# Fitting an antibody to a bacterial microcompartment protein

The site considered here, on a homohexameric bacterial microcompartment protein, mixes apolar side chains from strands and helices with acidic and basic ones. A binder must cover the apolar surface without stranding charged groups away from water. All structures and binding effects described here are computed, and none has been tested experimentally.

Target sequence: MGDALGLIETQGLVACIEAADAMCKAANVELIGYENVGSGLVTAMVKGDVGAVKAAVESGLEAAQRVGTVVTSLVIARPHNDIQKIVAQYKVTE

Starting antibody Fv: VH: QVQLVQSGPEVKKPGTSMKISCKASGFNVNKFSIQWVRQARGQRLEWIGWIDLGDGETNYAQKFQERVTITRDMSTSTAYMELSSLRSEDTAVYYCAAAYFTSYILVYWGQGTLVTVSS VL: DIQMTQSPSSLSASVGDRVTITCRASQSIDDELNWYQQKPGRAPKLLIYAADDLLSGVPSRFSGSGSGTDFTLTISSLQPEDFATYYCQQGEELPPTFGQGTKLEIK

Backbone model:
């Protein structure tokens, strides 16, 4: 599994769950987890090879937009931090 | 909404220090770095450094390494940037920006803080 | 440090025009190139990241292309709100560095 990260941040949990489901169905990516930010914002994150993550985020964005508001969608091809540090941070919150 | 709100403008004498705050609201600090960028009048943007809000790790541009300190207060979701030994060429608008993790994709920006250094 | 050179420094155009701004890096930065828009007295606003990925909420008339050292920002049909200064920024190597800017003015 590659080191690229994909994220989709939505207003509300429902759109975020839809985004995460679509991301995982669209490409060979690993769901790292969700994070509820407060003020109704929720972020879903996946990791994998950059191509897979790009395809996943594209599909997830479309799915989330059908049911709610997307605040941010982003693909980070080469995260500055060690990917394992990021994954460890989110395992407890999943 | 996700917002970064900075402290107000400052006028300083050469040789003194300044400290700017950047309060984050509407997002989880654990997934962001706060990065500092300045812009002198008529010049390009210049990156200063970042702090990872999750673990407090910092990284500074070599040009500023000897004079800059970036800190955080997690209880108030606020980052601080202090620049010491001020010179007239430090006169600029100082921005904080948020990036997911420590990527260099600066998604959210504060409003800017004008710091004027004059004798 | 990686030097970022934008061209042109300034540009005059009319509403409806197609506008192209270029950015060149002094060494390869793969696709780690971001574009920002800045209006006077305002903070920069991210438009495009990873050379060609449009940030959610940015109008589709903005597009980016390029890899390696040569990059392009295109506005397909200029709108009144697009008159601003545009900056490229590399994120491949510390410190991240910015281009000198391209000021887009109304003709």
């Amino acid at each position: 599994m590659g080191d690229a990260l994909g994220l989709i941040e939505t207003q509300g949990l429902v759109a975020c769950i839809e985004a995460a489901d679509a991301m995982c169905k669209a490409a060979n990516v690993e769901l790292i987890g969700y994070e509820n930010v407060g003020s109704g914002l929720v972020t879903a994150m996946v990791k994998g090879d950059v191509g897979a993550v790009k395809a996943a985020v594209e599909s997830g964005l479309e799915a989330a937009q059908r049911v709610g508001t997307v605040v941010t969608s982003l693909v980070i091809a080469r995260p500055h931090n060690d990917i394992q540090k990021i994954v460890a941070q989110y395992k407890v919150t999943e | 909404q996700v917002q970064l709100v900075q402290s107000g403008p400052e006028v300083k004498k050469p040789g003194t220090s300044m400290k700017i705050s950047c309060k984050a609201s509407g997002f989880n600090v654990n997934k962001f770095s706060i990065q500092w960028v300045r812009q002198a009048r008529g010049q390009r943007l210049e990156w200063i450094g970042w702090i990872d809000l999750g673990d407090g790790e910092t990284n500074y541009a070599q040009k500023f390494q000897e004079r800059v300190t970036i800190t955080r207060d997690m209880s108030t979701s606020t980052a601080y940037m202090e620049l010491s030994s001020l010179r007239s060429e430090d006169t600029a608008v100082y921005y904080c920006a948020a990036a997911y993790f420590t990527s260099y994709i600066l998604v959210y920006w504060g409003q800017g803080t004008l710091v004027t250094v004059s004798s | 440090d990686i030097q970022m050179t934008q061209s042109p420094s300034s540009l005059s155009a009319s509403v409806g025009d197609r506008v192209t701004i270029t950015c060149r890096a002094s060494q390869s930065i793969d696709d780690e190139l971001n574009w920002y828009q800045q209006k006077p007295g305002r903070a920069p606003k991210l438009l495009i990241y990873a050379a060609d990925d449009l940030l959610s909420g940015v109008p589709s008339r903005f597009s980016g292309s390029g890899s390696g050292t040569d990059f392009t920002l295109t506005i397909s049909s200029l709108q009144p709100e697009d008159f601003a200064t545009y900056y490229c920024q590399q994120g491949e190597e510390l410190p991240p560095t910015f281009g000198q800017g391209t000021k887009l003015e109304i003709k």

Numbering is sequential along each chain. HC and LC mark the antibody's heavy and light chains, and residues without either label belong to the target. Each step mutates the running best, initially the starting Fv, and is compared with it.

## CDR-L1 and the heavy-chain loops

The first step, LC D30E, lengthens a CDR-L1 aspartate that has no stable contact with the target. Predicted affinity following this mutation turns out essentially unchanged, and it is set aside. The glutamate reaches R78 and forms a salt bridge, which perhaps earns little because water competes for both charges.

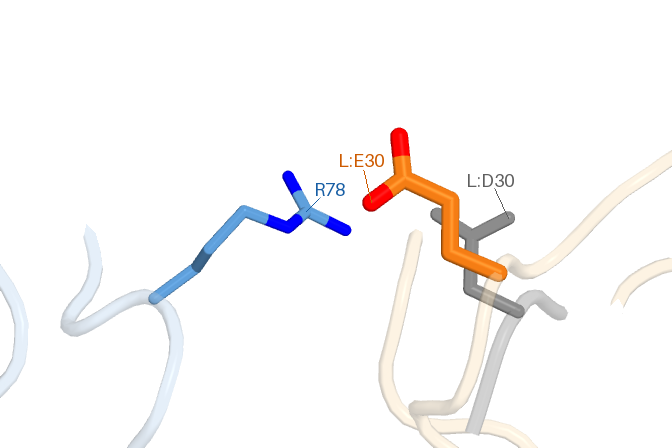
LC D30E beside target R78, with the old side chain gray, the new one orange and target residues blue. The close-ups each come from a single predicted structure, whose polar contacts are dashed; some don't hold up in repeat predictions, and the text doesn't count them.

The next step combines HC K31L, HC D52F, HC S103T and LC D30E. Beforehand, HC K31 pairs with E9 and hydrogen-bonds to T43, HC D52 pairs with K85, HC S103 rests against I76, and LC D30 is unengaged. What these mutations do to modelled binding is strengthen it, and all four enter the running best.

The pose shifts: HC L31 lies against E35, T43 and Y90, HC F52 covers I86, HC T103 meets I76 and I83, and LC E30 only grazes R78. HC N28 gains hydrogen bonds to E9 and T43, while HC D55 loses its salt bridge with K85. Trading ion pairs for apolar contact plausibly helps, but this step cannot apportion the credit.

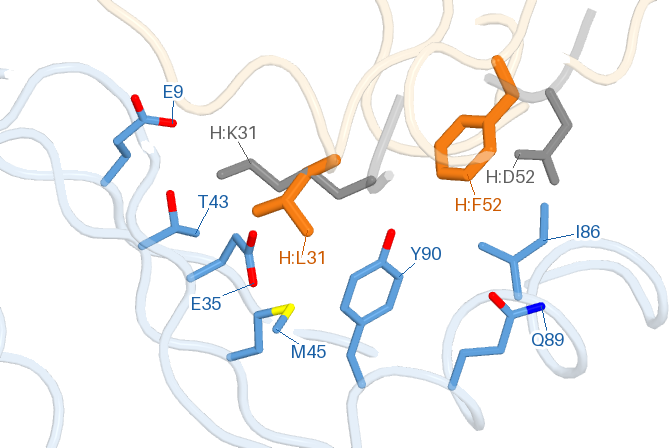
HC K31L and HC D52F with target E9, E35, T43, I86 and Y90.

Consider HC L31R, which replaces the CDR-H1 leucine lying against E35, T43 and Y90, and which is predicted to worsen binding. The leucine stays. Arginine forms a salt bridge with E35 and touches M45 and Y90, but leaves T43, and HC N28 loses its bonds to E9 and T43. The ion pair apparently cannot pay for crowding a long, charged side chain into this spot.

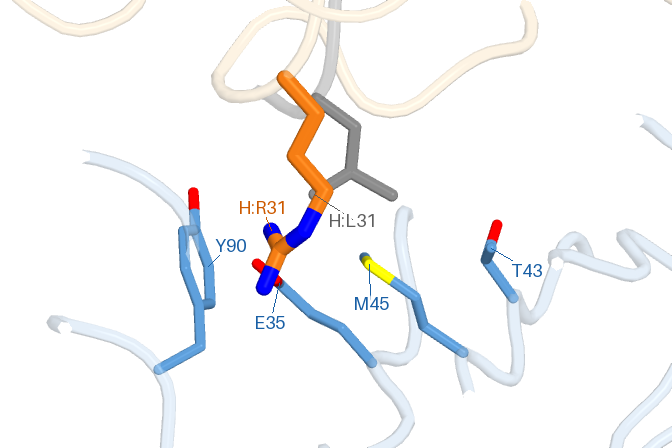
HC L31R with target E35, T43, M45 and Y90.

HC N28P, HC G54R, HC F101I and HC I105T are then made together. HC N28 hydrogen-bonds to E9, E35 and T43, HC G54 skims Y90, HC F101 sits among L7, I83, I86, V87 and Y90, and HC I105 touches L74. Computed affinity following these mutations turns out far lower, and none is kept. No reliable pose emerges. Proline's constraint on the backbone, an added charge or reduced apolar contact could each be responsible.

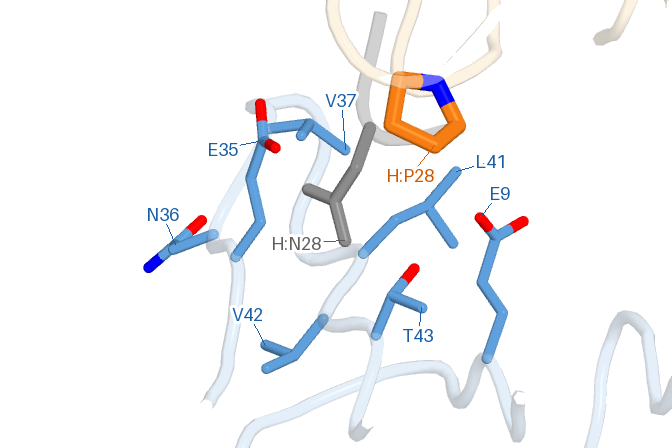
HC N28P with target E9, E35, V37 and T43.

HC T103Y enlarges the CDR-H3 threonine that meets I76 and I83. What it does to predicted binding is weaken it, so threonine remains. Tyrosine keeps both contacts and adds H80, but HC F101 moves from L7 toward L5, and HC N28 loses its backbone bond to E9. The ring may be too bulky to fit without displacing its neighbors.

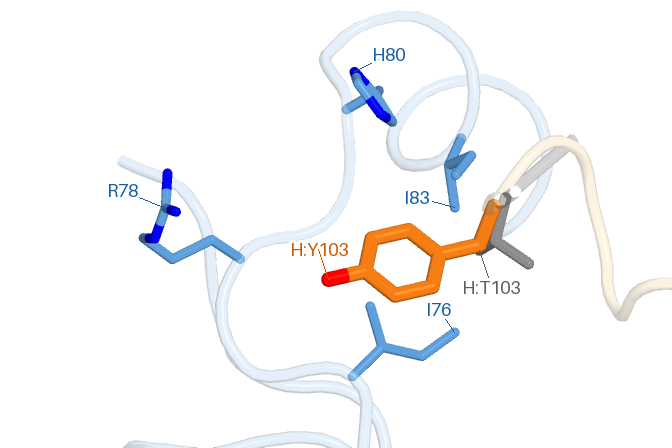
HC T103Y with target I76, H80 and I83.

Consider HC L31K, which restores the original lysine in place of the leucine against E35, T43 and Y90, and which is expected to worsen binding. It is discarded, and the complex has no dependable modelled arrangement. Together with the arginine result, this suggests that the present pose favors an apolar residue over a positive one here, despite the nearby glutamates.

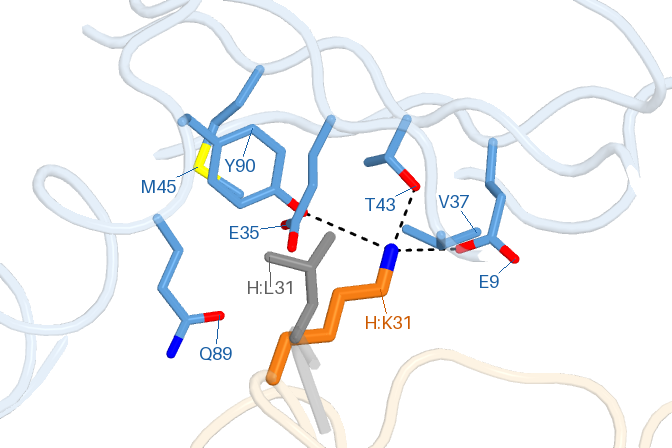
HC L31K with target E9, E35, T43 and Y90.

## The light-chain loops and CDR-H3

LC D31I removes an aspartate that now forms a salt bridge with R78. Predicted affinity following this mutation turns out about the same, and the running best stands. Isoleucine merely brushes A77, so the lost ion pair seems dispensable, possibly because other CDR-L1 acids lie close to R78.

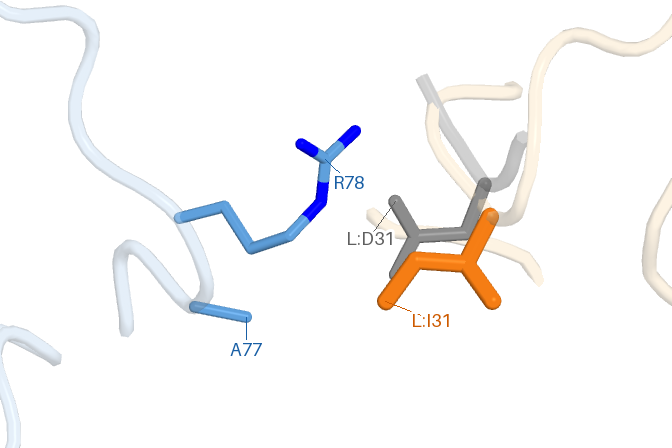
LC D31I with target A77 and R78.

HC F101K replaces the CDR-H3 ring held among L7, I83, I86, V87 and Y90. What it does to computed binding is weaken it severely, and phenylalanine is retained. The lysine variant cannot be placed on the target with confidence. This pocket is largely hydrocarbon, so lysine would presumably shed its water without finding a counter-charge, while filling the space poorly.

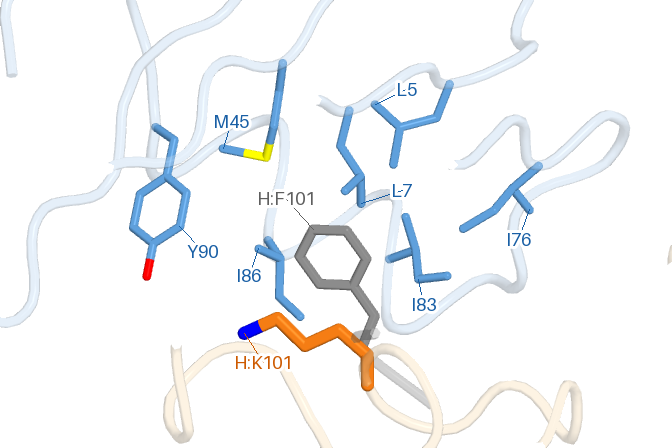
HC F101K with target L7, I83, I86 and Y90.

Consider LC S56I, which alters a CDR-L2 serine in only glancing contact with L61 and S73, and which is predicted to improve binding. It joins the running best. Isoleucine settles against V70 and T72, probably burying apolar surface that serine is too small to cover. Contacts also shift elsewhere, with HC Y108 gaining a hydrogen bond to T72 and HC T103 leaving I83.

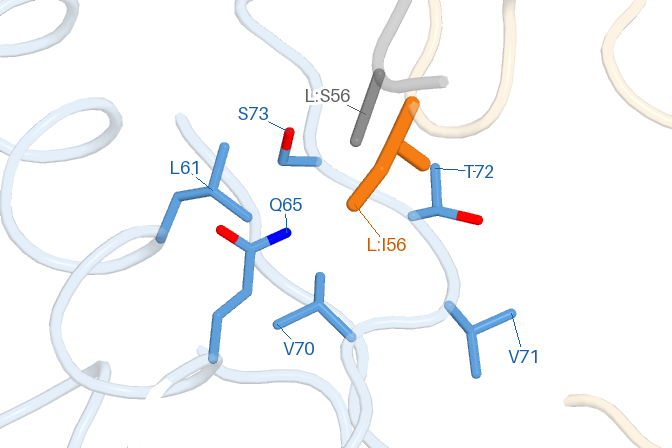
LC S56I with target L61, V70, T72 and S73.

Another step joins HC F101T, LC Y49R, LC L55F and LC I56P. HC F101 now contacts M45, I83, I86 and V87, while the framework residue LC Y49 lies on L74 and hydrogen-bonds to the V75 backbone. LC L55 grazes L74, and LC I56 covers V70 and T72. Modelled affinity following these mutations turns out much lower, and all are dropped. No credible pose is found. Losing the HC F101 ring is a plausible cause, given the lysine result, but the light-chain mutations may also contribute.

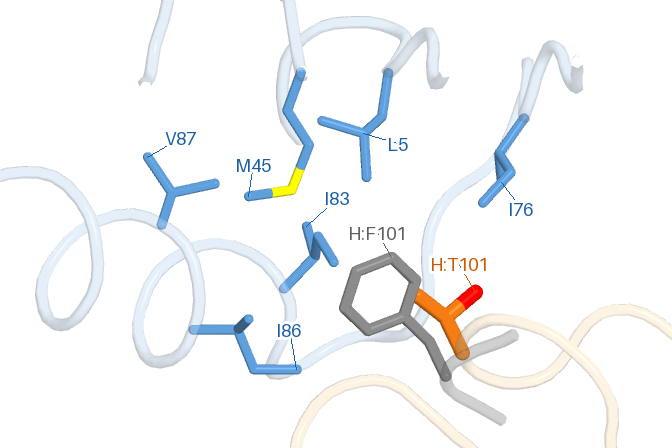
HC F101T with target M45, I83, I86 and V87.

## Around the target's strands

HC F32H changes a CDR-H1 phenylalanine that makes no lasting contact with the target. What it does to predicted binding is strengthen it greatly, and it is carried forward. Histidine only just reaches E9, too little to explain the gain directly. However, HC N28 regains its backbone bond to E9, and HC Y100 gains a hydrogen bond to T43. The smaller, polar ring may let these loops seat more closely.

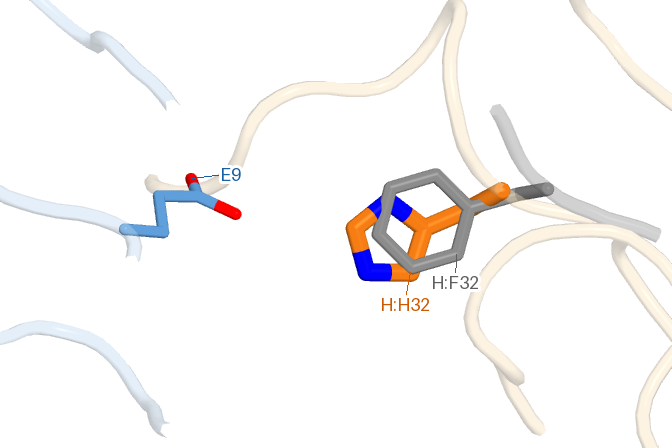
HC F32H beside target E9.

Consider HC V107L, which enlarges a CDR-H3 valine at the fringe of T72 and L74, and which is computed to improve binding. The running best takes it up. Leucine touches the same residues just as lightly, so the contacts do not account for the improvement.

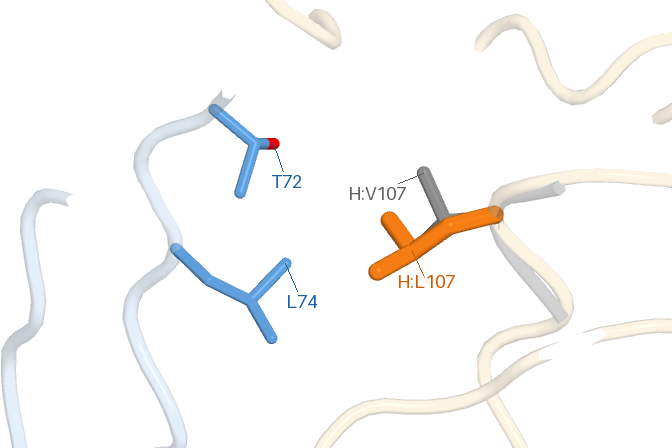
HC V107L with target T72 and L74.

HC N28L replaces an asparagine that lies against E9, bonds to it through the backbone and hydrogen-bonds to T43. Expected affinity following this mutation turns out about equal, and asparagine stays. Leucine keeps the backbone bond and spreads over E9, N36, L41, V42 and T43. The broader packing seems to offset the lost hydrogen bond to T43.

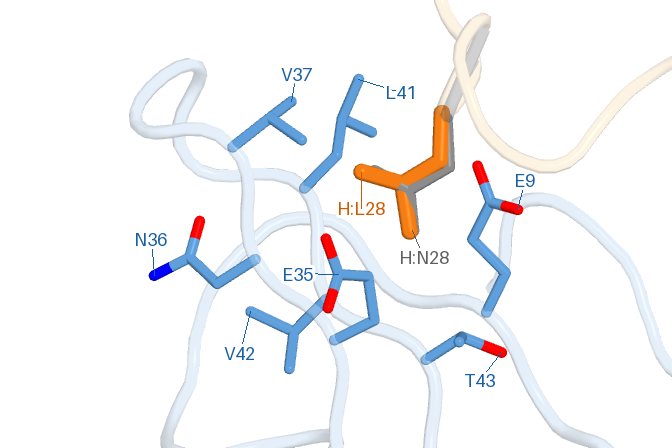
HC N28L with target E9, N36, L41, V42 and T43.

LC I29W puts a large ring in place of an isoleucine that scarcely reaches R78. What it does to modelled binding is leave it much as it is, and it is not adopted. Tryptophan finds no persistent partner on the target, so its added surface presumably goes unused.

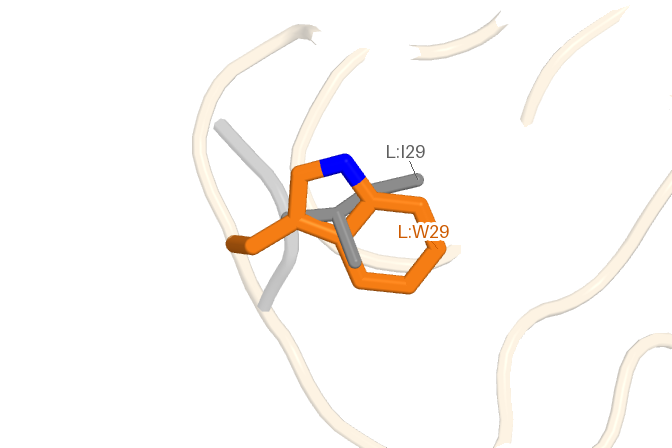
LC I29W, with no target residue near enough to be drawn.

Consider HC N28G, which strips away the side chain that meets E9 and T43, and which is predicted to worsen binding. The running best keeps asparagine. Glycine preserves the backbone bond to E9 but none of the side-chain contacts. Since leucine is tolerated, the position appears to need a side chain that fills the space, polar or not, although glycine may also loosen the loop.

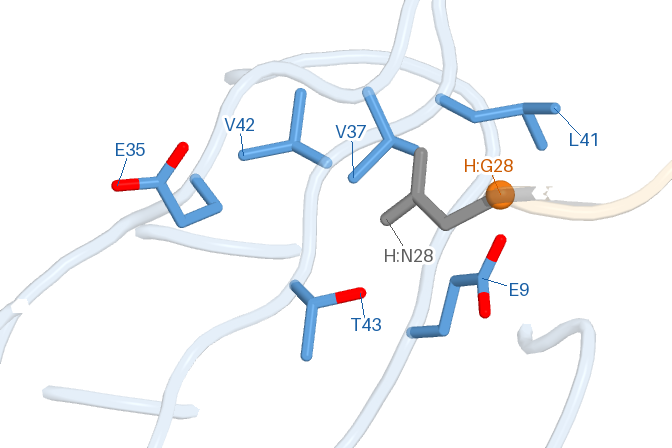
HC N28G with target E9 and T43.

LC L55I exchanges a CDR-L2 leucine, now in faint contact with T72, for its isomer. Computed affinity following this mutation turns out little changed, and leucine is retained. Isoleucine makes no consistent target contact, suggesting that little is at stake in this swap.

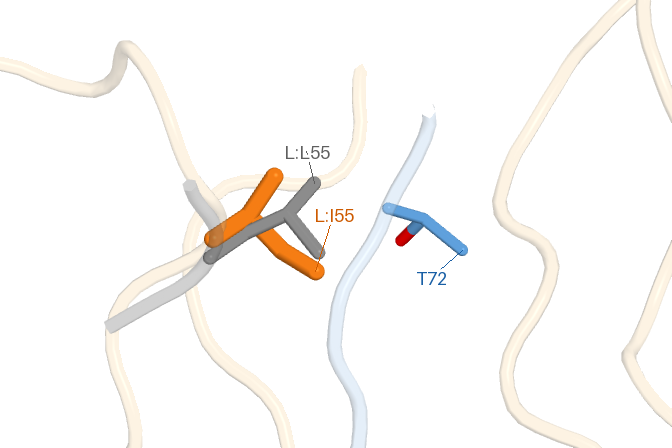
LC L55I beside target T72.

## The interface as a whole

The best design overall carries HC K31L, HC F32H, HC D52F, HC S103T, HC V107L, LC D30E and LC S56I. Its interface is modelled with confidence, and it is predicted to bind far better than the starting Fv.

Final sequence: VH: QVQLVQSGPEVKKPGTSMKISCKASGFNVNLHSIQWVRQARGQRLEWIGWIFLGDGETNYAQKFQERVTITRDMSTSTAYMELSSLRSEDTAVYYCAAAYFTTYILLYWGQGTLVTVSS VL: DIQMTQSPSSLSASVGDRVTITCRASQSIEDELNWYQQKPGRAPKLLIYAADDLLIGVPSRFSGSGSGTDFTLTISSLQPEDFATYYCQQGEELPPTFGQGTKLEIK

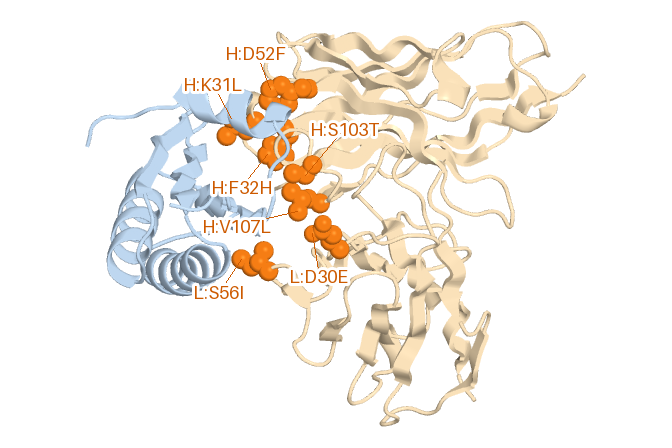
The whole final complex, with the target pale blue, the binder pale orange and side chains that differ from the start as orange spheres.

The predictions favor an apolar core, with HC F101 in the pocket of L5, M45, I83, I86 and V87 and HC F52 over I86. They favor leucine at HC position 31 against T43 and Y90, a compact residue at HC position 103 against I76, and a branched hydrophobe at LC position 56 against L61 and V70. HC I105 and LC Y49 cover L74, though neither is tested alone.

Around E9 and T43, the favored arrangement has hydrogen bonds from HC Y100, asparagine or leucine at HC position 28, and histidine at HC position 32. Leucine is preferred to valine at HC position 107 for reasons that remain unclear. Light-chain acids pair with R78 and K54, but adding or removing a single bridge to R78 changes predicted binding little. The predictions disfavor positive charge at HC positions 31 and 101, tyrosine's bulk at HC position 103 and glycine at HC position 28.